# Shaping a nanobody against the HTH-type transcriptional regulator tfdS

The target is tfdS from Lachnospiraceae, possibly a single domain of it: MTLQQLKYVVTVAETGTITNAAKKLYISQPSLTNAIHELEKEMNIVIFQRTNKGIVLSREGEDFLEYARQVLEQAAILEDKYKGQDGGRTQFFLLFRGDFFTFGEKEKYPCERQGNAV

The starting nanobody, numbered sequentially along its chain, is: EVQLAESGGGLVEPGGSLRLSCAASGRISSDYDLGWGRQAPGKQRELVATIYSDGTTDYVDSVKGRFTISRDNAKNTVYLQMNSLKPEDTAVYYCNAQDWPGGRVGYESWGQGTQVTVSS

Co-folded model of the target and the binder:
């Protein structure tokens, strides 16, 4: 399990489509889907399920993403402590939004917005 | 990888109808979910209709009863019949295909889009 795999899964959940996630992450769709498949195989779960409303999180996927977001947050805190000066929440947002943004100031909960949950 | 090409967009008055067509390159497998999405200016793209291999369909509430999705696998074609069009239906409409290899999320294809404008 890698932080990159967790970031990929969270990004698909945020964007709702494979296309938008791959564009945001600056990777190919095969790279994105292969990484998700490897993570699902390792964890023995199905994170994204097929529905009449497109790609949604399975019940296991919802639970998994709650932990995944916490892991990514702790990783950002760890990096901030040693790699950055005293960056705080700014470095967390940069890690979480690695293919970064043009909206100037951050939106409240840019990647933790709860409206993307099943 | 499936390539998709839309046609049938245009300008129509409120209450009018349009039929969109989507030609797919290659054979659409039974593992693909097919659909139509739309993107209005300044808005995010949204899926509005989906058709599955078993013929089951689903629609967002805003188009239920007005839009009908259908597919013709022999012609590699997906259709969207749009009736009782409203100004809020104005958008670029995109054909969509989502692959599910082995039940796992796979490749997603979109067409280049066709403009639908509903105005008086």

Nothing here was measured: every structure and every effect on binding comes from a computational prediction.

## CDR1 and CDR2 near Arg50 and Asn52

Does Y32F favor or disfavor binding? The binder's Tyr32, in CDR1, only grazes the target's Arg50. The prediction is that it does neither, so the starting design remains the incumbent. Phe32 makes no lasting contact with the target, and the missing hydroxyl seems to have contributed little.

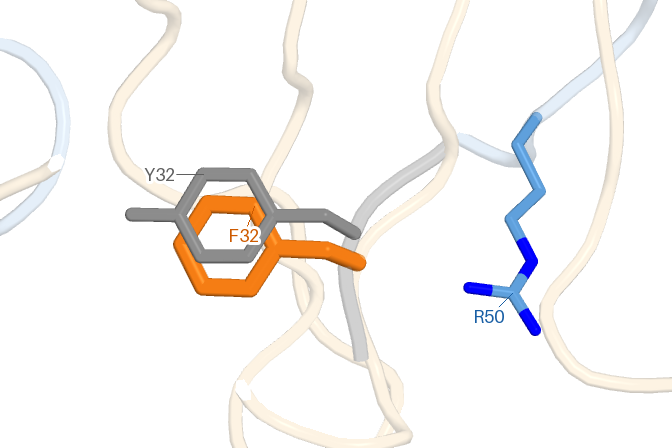
Y32F beside the target's Arg50, with the old side chain gray, the new one orange and target residues blue. These views use one predicted model apiece and draw its polar contacts as dashes; the description keeps to bonds found in a majority of the models.

Would we expect D58N to bind less well than the incumbent? Asp58, in CDR2, rests against Asn52 in a target loop. No, better binding is expected, and D58N is carried forward. Asn58 lies against the target's Lys53 instead, while the binder's Tyr52 gains hydrogen bonds to the backbone of Lys53 and Gly54. The neutral amide may let CDR2 settle more snugly along this loop.

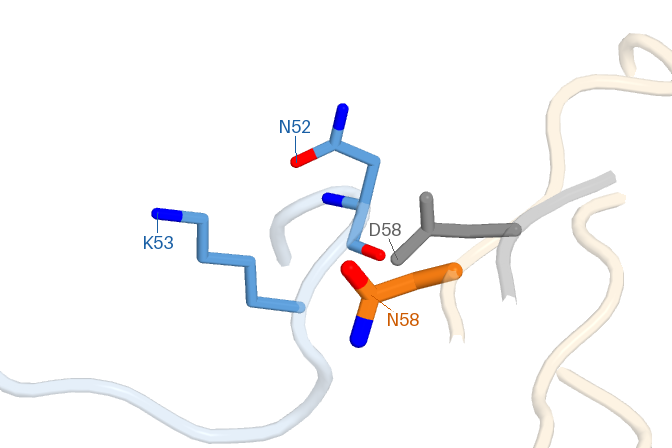
D58N with the target's Asn52 and Lys53.

## CDR3 against the target's helices and strands

What happens to binding with R104G? Arg104, in CDR3, leans on the target's His37, forms a salt bridge with Glu40 and hydrogen-bonds to the backbone of Ile45. Binding probably deteriorates sharply, and the model cannot place this candidate with any confidence. Glycine gives up the charge and reach of arginine and loosens the loop, which plausibly removes an anchor.

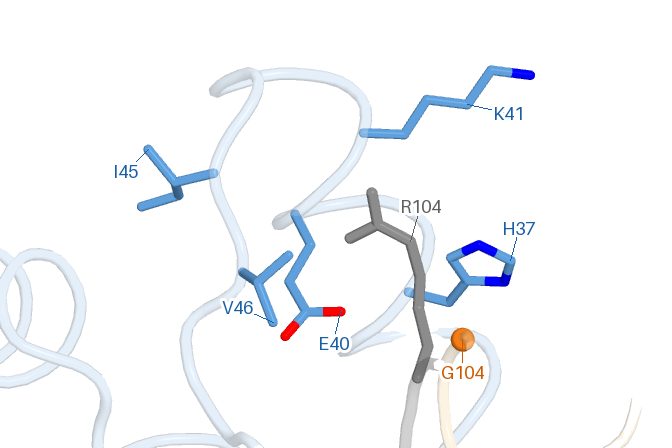
R104G laid onto the earlier design's pose, near the target's His37, Glu40 and Ile45.

Do G103K and V105I together help or hinder binding? In CDR3, Gly103 has no regular partner, while Val105 sits against the target's hydrophobic Ile18, Ile36, Phe48 and Ile55. They are predicted to hinder it, and both are dropped. Lys103 just brushes Val46, and Ile105 loses Ile36 but gains a backbone hydrogen bond to His37. Elsewhere, the binder's Ser30 lets go of Arg50 and its Tyr52 loses contacts with the Asn52 loop. The added bulk may shift the whole binder, though either substitution could be responsible.

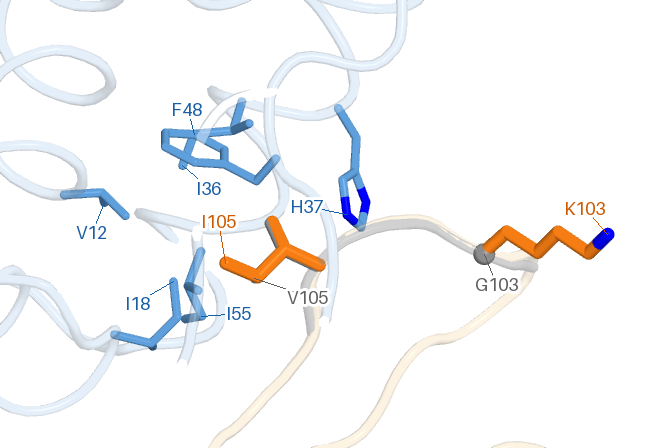
V105I and G103K, with the target's Ile18, Ile36, His37, Phe48 and Ile55.

## Across the CDR loops

Should we anticipate weaker binding from T56R with D99A? Thr56, in CDR2, lightly touches the target's Asn52, and Asp99, in CDR3, makes no consistent contact. Yes, much weaker binding is anticipated, and no reliable pose emerges. The sparse original contacts do not explain this. Arginine might be unwelcome near the target's positive Arg50 and Lys53, or Asp99 might help hold CDR3 in shape.

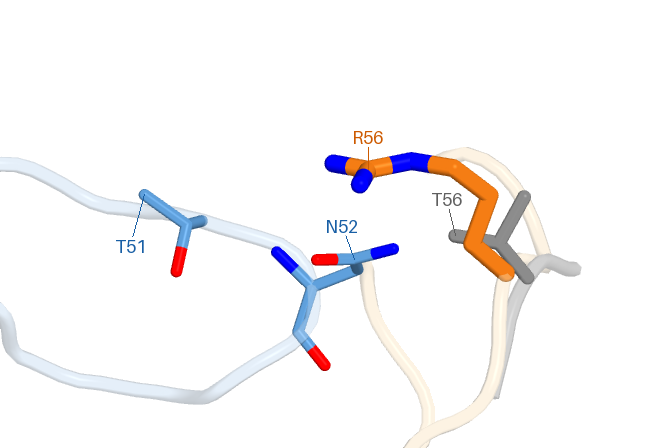
T56R laid onto the earlier design's pose, beside the target's Thr51 and Asn52.

How does binding respond to D31Y with Y32W? In CDR1, Asp31 hydrogen-bonds through its backbone to the target's Arg50, which Tyr32 skims. Binding probably falls steeply, with no convincing arrangement of the complex. Larger aromatic side chains at adjacent positions may crowd the loop that presents its backbone to Arg50, but their effects cannot be separated.

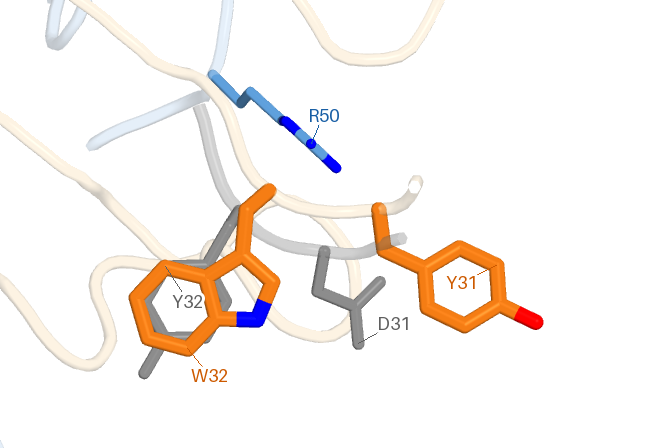
D31Y and Y32W laid onto the earlier design's pose, next to the target's Arg50.

Is the pair S53W and Y107V good or bad for binding? Ser53, in CDR2, hardly reaches the target's Arg50, and Tyr107, in CDR3, lies on the helical residues Gln29 and Pro30. The pair is predicted to be very good for it, and this candidate becomes the incumbent, with D58N retained.

The binder's Trp53 spreads over the target's Arg50, Thr51 and Asn52, and Val107 keeps both of tyrosine's partners. The binder's Thr56 now packs against Asn52, while its Tyr52 leaves Thr51 and its Asp33 stops packing against Arg50 but keeps a salt bridge to it. A broad indole ring suits the flat face of an arginine, and a compact valine may fit the helix more easily. Neither was tried alone, so the credit belongs to the pair.

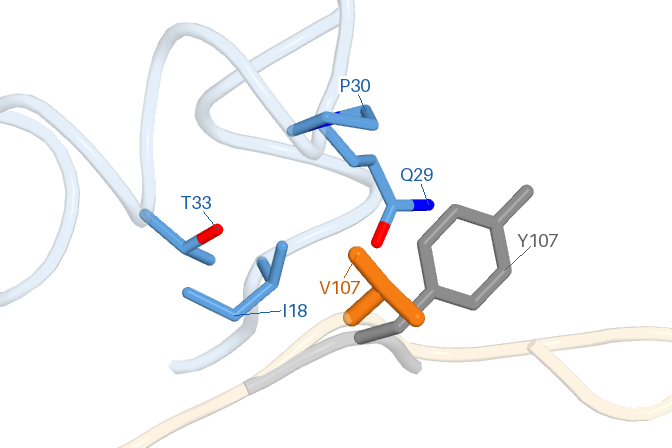
Y107V with the target's Ile18, Gln29, Pro30 and Thr33.

## CDR1 beside Arg50

Would D31Q be expected to weaken binding? In the incumbent, Asp31 has only a glancing contact with the target's Arg50. No, comparable binding is expected, and the incumbent stays. Gln31 is just as peripheral, although the binder's Tyr32 loses a backbone hydrogen bond to Arg50. A negative charge at position 31 appears dispensable.

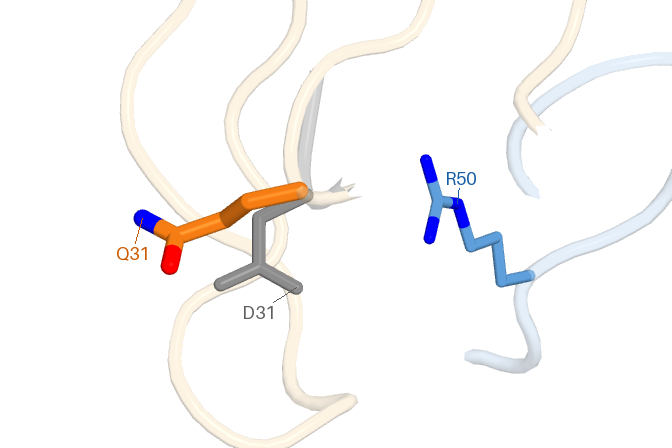
D31Q beside the target's Arg50.

What becomes of binding with D33N? The binder's Asp33 supplies the salt bridge to the target's Arg50. Binding probably suffers badly, and the model finds no trustworthy pose. Asparagine is almost the same size as aspartate but is neutral, so the lost charge is the likely cause. Of the nearby aspartates 31 and 33, it is the one paired with the arginine that matters.

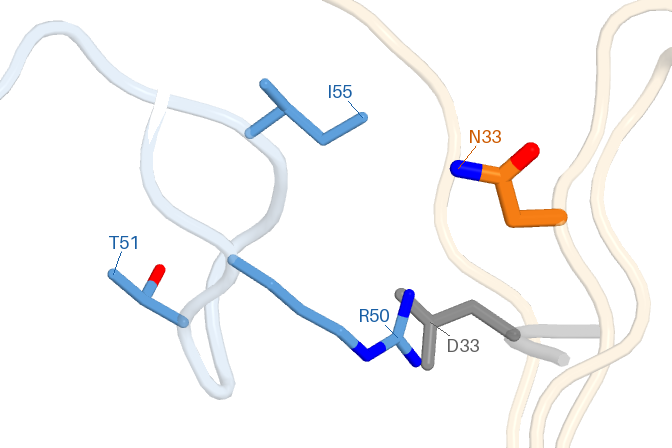
D33N with the target's Arg50, Thr51 and Ile55.

## Around Ile18, Thr19 and the Asn52 loop

Does V105P work for or against binding? The binder's Val105 now contacts the target's Ile18 and Phe48, and its backbone hydrogen-bonds to His37. The prediction goes strongly against it. Pro105 still touches Ile18 and Phe48 and adds Ile55, but the hydrogen bond disappears and the binder's Trp100 comes away from Phe48. Proline is rigid and lacks a backbone NH, so it probably distorts CDR3 despite being suitably nonpolar.

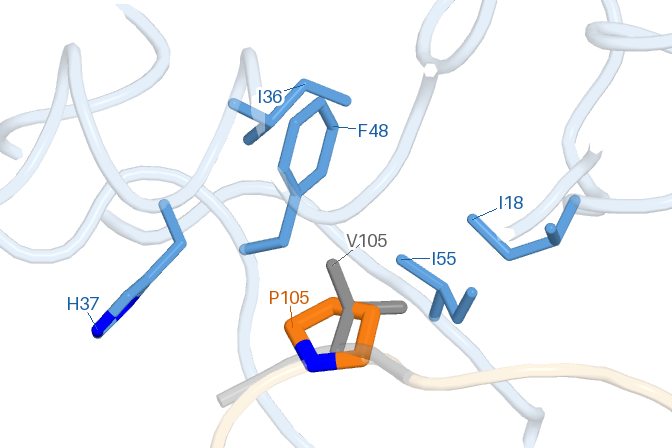
V105P among the target's Ile18, Ile36, His37, Phe48 and Ile55.

Would we anticipate poorer binding from Y52L combined with V105P? The binder's Tyr52 lies along the target's Asn52, Lys53 and Gly54, while Val105 engages Ile18, Phe48 and His37. Yes, far poorer binding is anticipated. Leu52 moves to Thr51 and Asn52, and Pro105 keeps only Phe48. The binder's Thr50 and Thr57 find hydrogen bonds to Asn52, but its Trp53 loses Thr51 and Asn52, and Tyr32 loses its bond to Arg50. Proline alone was already very costly, so leucine's share is unclear.

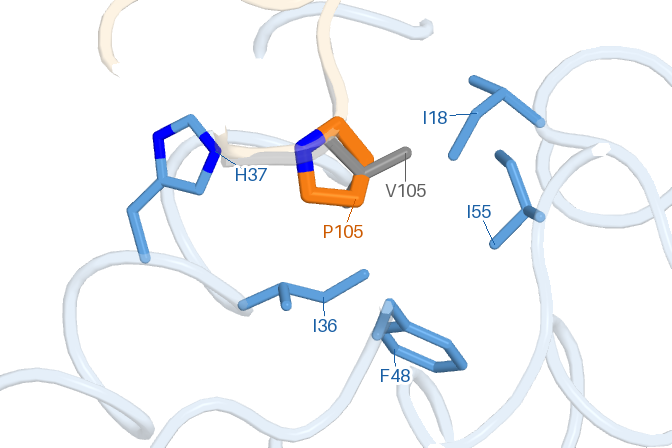
V105P in the paired candidate, with the target's Ile18, His37 and Phe48.

Where does E108T leave binding? Glu108, in CDR3, hydrogen-bonds to the side chain and backbone of the target's Thr19, and uses its own backbone to bond to Gln29. Binding is probably much worse. Thr108 retains only the Gln29 bond, the framework residue Trp110 loses its hydrogen bond to Thr19, and Tyr32 loses its bond to Arg50. Threonine is likely too short to stand in for a carboxylate that reaches both parts of Thr19.

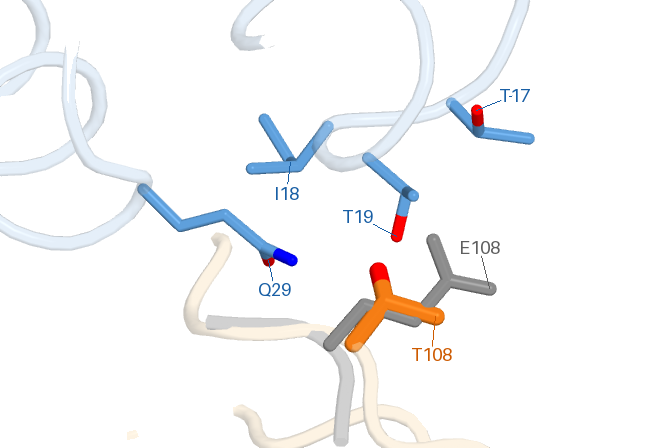
E108T with the target's Thr17, Ile18, Thr19 and Gln29.

## The Arg50 and Glu40 patches

Do W53F and R104Y favor or disfavor binding? The binder's Trp53 covers the target's Arg50, Thr51 and Asn52, while Arg104 packs against His37 and Glu40, pairs with Glu40's charge and bonds to the Ile45 backbone. Together they are predicted to disfavor it heavily. Phe53 reaches only Arg50. Tyr104 preserves the packing but neither polar interaction, and Val105 loses its bond to His37. Both the smaller ring and the missing charge could contribute.

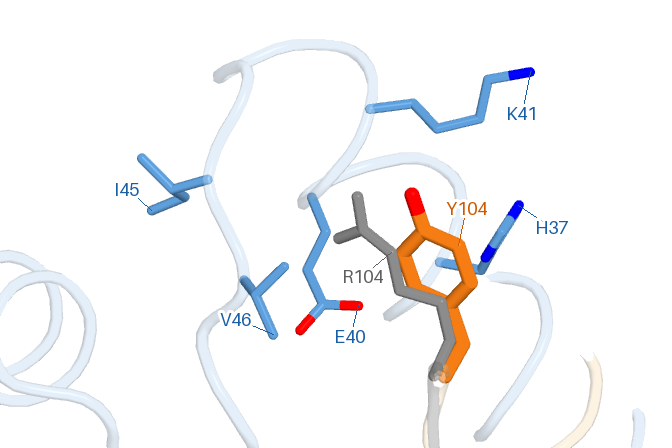
R104Y with the target's His37, Glu40 and Ile45.

Is weaker binding to be expected from Y32T? In the incumbent, the backbone of Tyr32 hydrogen-bonds to the target's Arg50. Yes, binding is expected to weaken, and tyrosine stays. Thr32 loses that bond and only skims Arg50. Since phenylalanine was tolerated in the starting design, a ring of about this size may help position the CDR1 backbone.

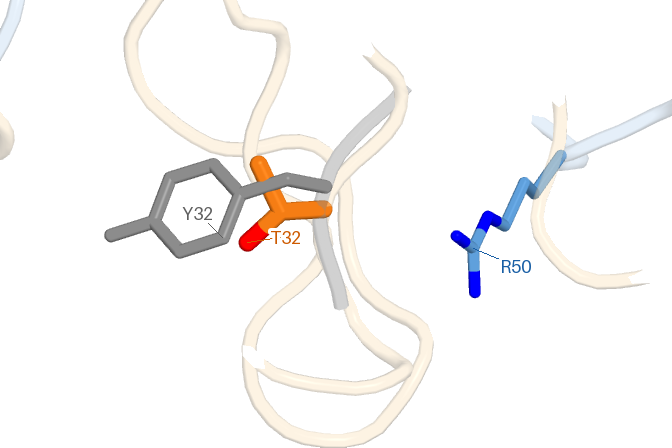
Y32T next to the target's Arg50.

What happens when the binder carries T56L and R104A? Thr56 rests on the target's Asn52, and Arg104 holds His37, Glu40 and Ile45. Binding probably declines severely, and the model settles on no dependable pose. Alanine, like glycine, cannot reach Glu40 or pair with its charge. That could account for the result, leaving the effect of Leu56 unknown.

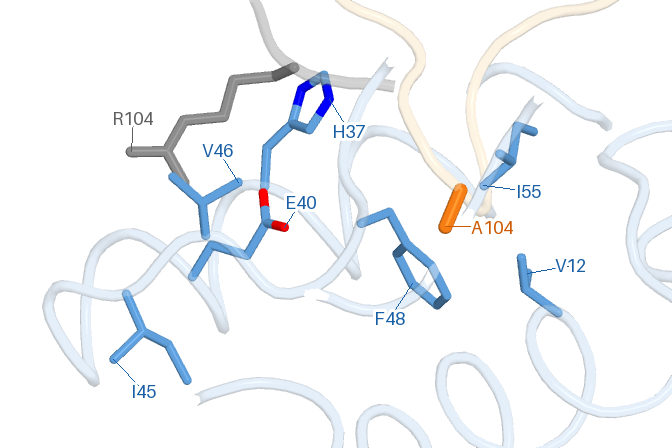
R104A laid onto the earlier design's pose, near the target's His37, Glu40, Ile45 and Phe48.

Do S30N and R104D strengthen or weaken binding? The binder's Ser30, in CDR1, makes a backbone hydrogen bond to the target's Arg50, and Arg104 is the salt-bridge partner of Glu40. They are predicted to weaken it greatly, and the binder's placement becomes uncertain. Aspartate would bring a negative charge toward Glu40, turning attraction into likely repulsion. Asn30 cannot be judged separately.

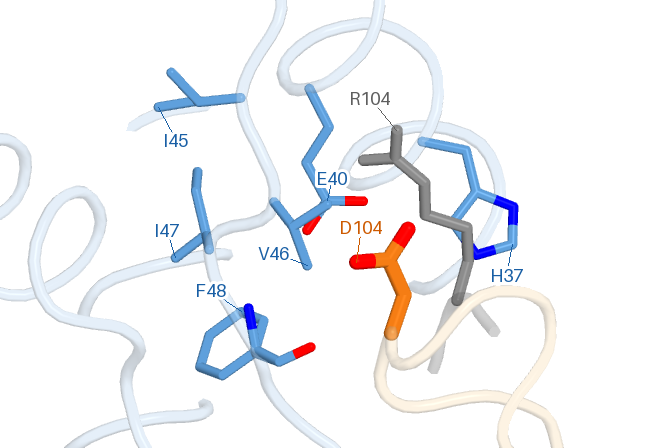
R104D laid onto the earlier design's pose, near the target's His37, Glu40 and Ile45.

## CDR2 along the Asn52 loop

Would we expect T56V to bind less well than the incumbent? The binder's Thr56 sits against the target's Asn52. No, similar binding is expected, and threonine is kept. Val56 makes the same contact with nearly the same branched shape, which suggests that the hydroxyl is unimportant here.

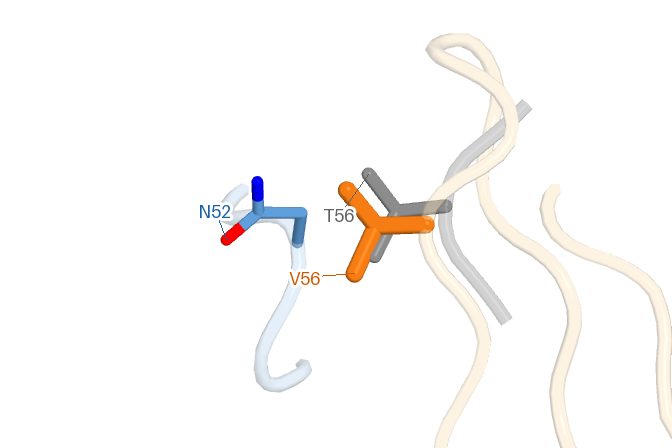
T56V against the target's Asn52.

How does binding fare with D33L and Y52H? The binder's Asp33 forms the salt bridge to Arg50, and its Tyr52 lines the target's Asn52, Lys53 and Gly54. Binding probably drops a long way, and no credible pose is found. Leucine removes the same charge that asparagine did, which may be enough to explain the loss. This candidate therefore says little about histidine at position 52.

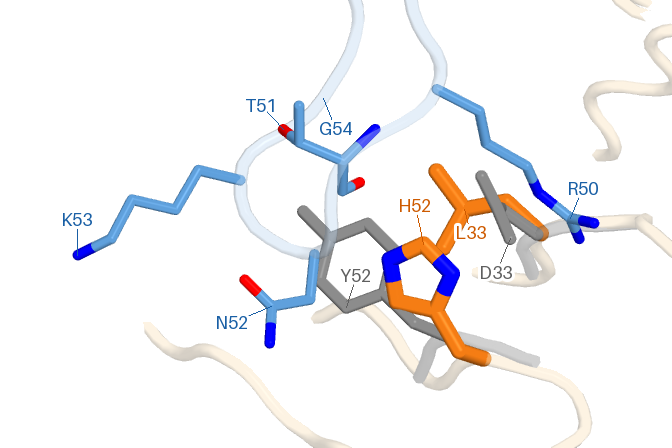
Y52H and D33L laid onto the earlier design's pose, with the target's Arg50 through Gly54.

Does Y52K help or hinder binding? It replaces the binder's ring that runs along the target's Asn52, Lys53 and Gly54. It is predicted to hinder binding markedly, so the incumbent stands. Lys52 keeps only Asn52 and puts a positive charge near Arg50. The binder's Thr50 and Asn58 gain contacts with the target loop, but its Trp53 slips off Arg50 and Thr51, and Tyr32 loses its bond to Arg50. Charge repulsion and the loss of a flat packing surface are both plausible causes.

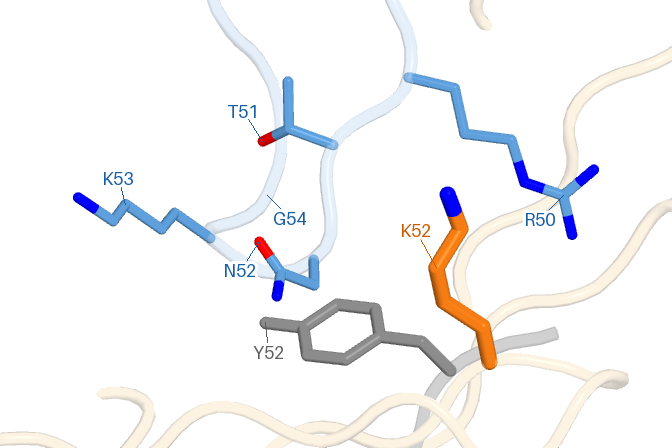
Y52K with the target's Arg50 through Gly54.

## What this target wants

The best design carries S53W, D58N and Y107V. It is predicted to bind far better than the starting nanobody, with a confidently modelled interface.

Its sequence is: EVQLAESGGGLVEPGGSLRLSCAASGRISSDYDLGWGRQAPGKQRELVATIYWDGTTNYVDSVKGRFTISRDNAKNTVYLQMNSLKPEDTAVYYCNAQDWPGGRVGVESWGQGTQVTVSS

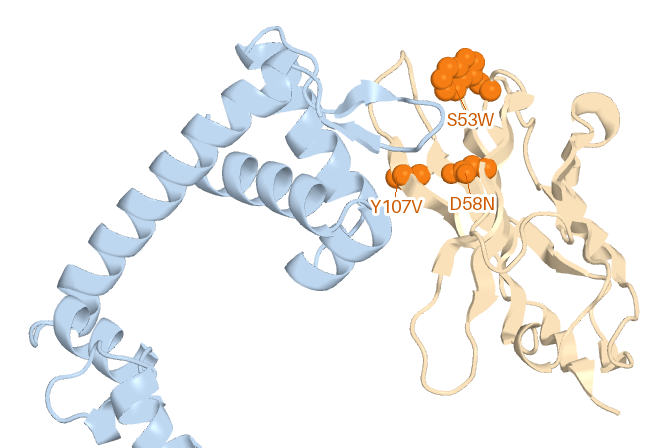
The whole final complex, with the target pale blue, the binder pale orange and the side chains that differ from the start as orange spheres.

The predictions favor a binder that meets the target's charges with their opposites: Asp33 for the target's Arg50, and Arg104 for its Glu40. They also favor the long, acidic Glu108, which holds the target's Thr19 alongside the binder's Trp110.

Along the target's stretch from Arg50 to Gly54, they favor aromatic surfaces from the binder's Tyr52 and Trp53, with a neutral asparagine at 58. Trp53 arrived together with the compact Val107, which lies on the target's Gln29 and Pro30. In CDR1, a tyrosine-sized ring at 32 seems to support the backbone's approach to Arg50. The target's hydrophobic Ile18, Phe48 and Ile55 are covered by the binder's Val105, together with Trp100 and Gln98, which were never varied.

There is some freedom at the edges, where the binder accepts glutamine at 31 and valine at 56. The predictions argue against removing the charge at 33 or 104, shortening 108 or shrinking 32 to threonine, and placing proline at 105 or a positive charge at 52, close to the target's Arg50.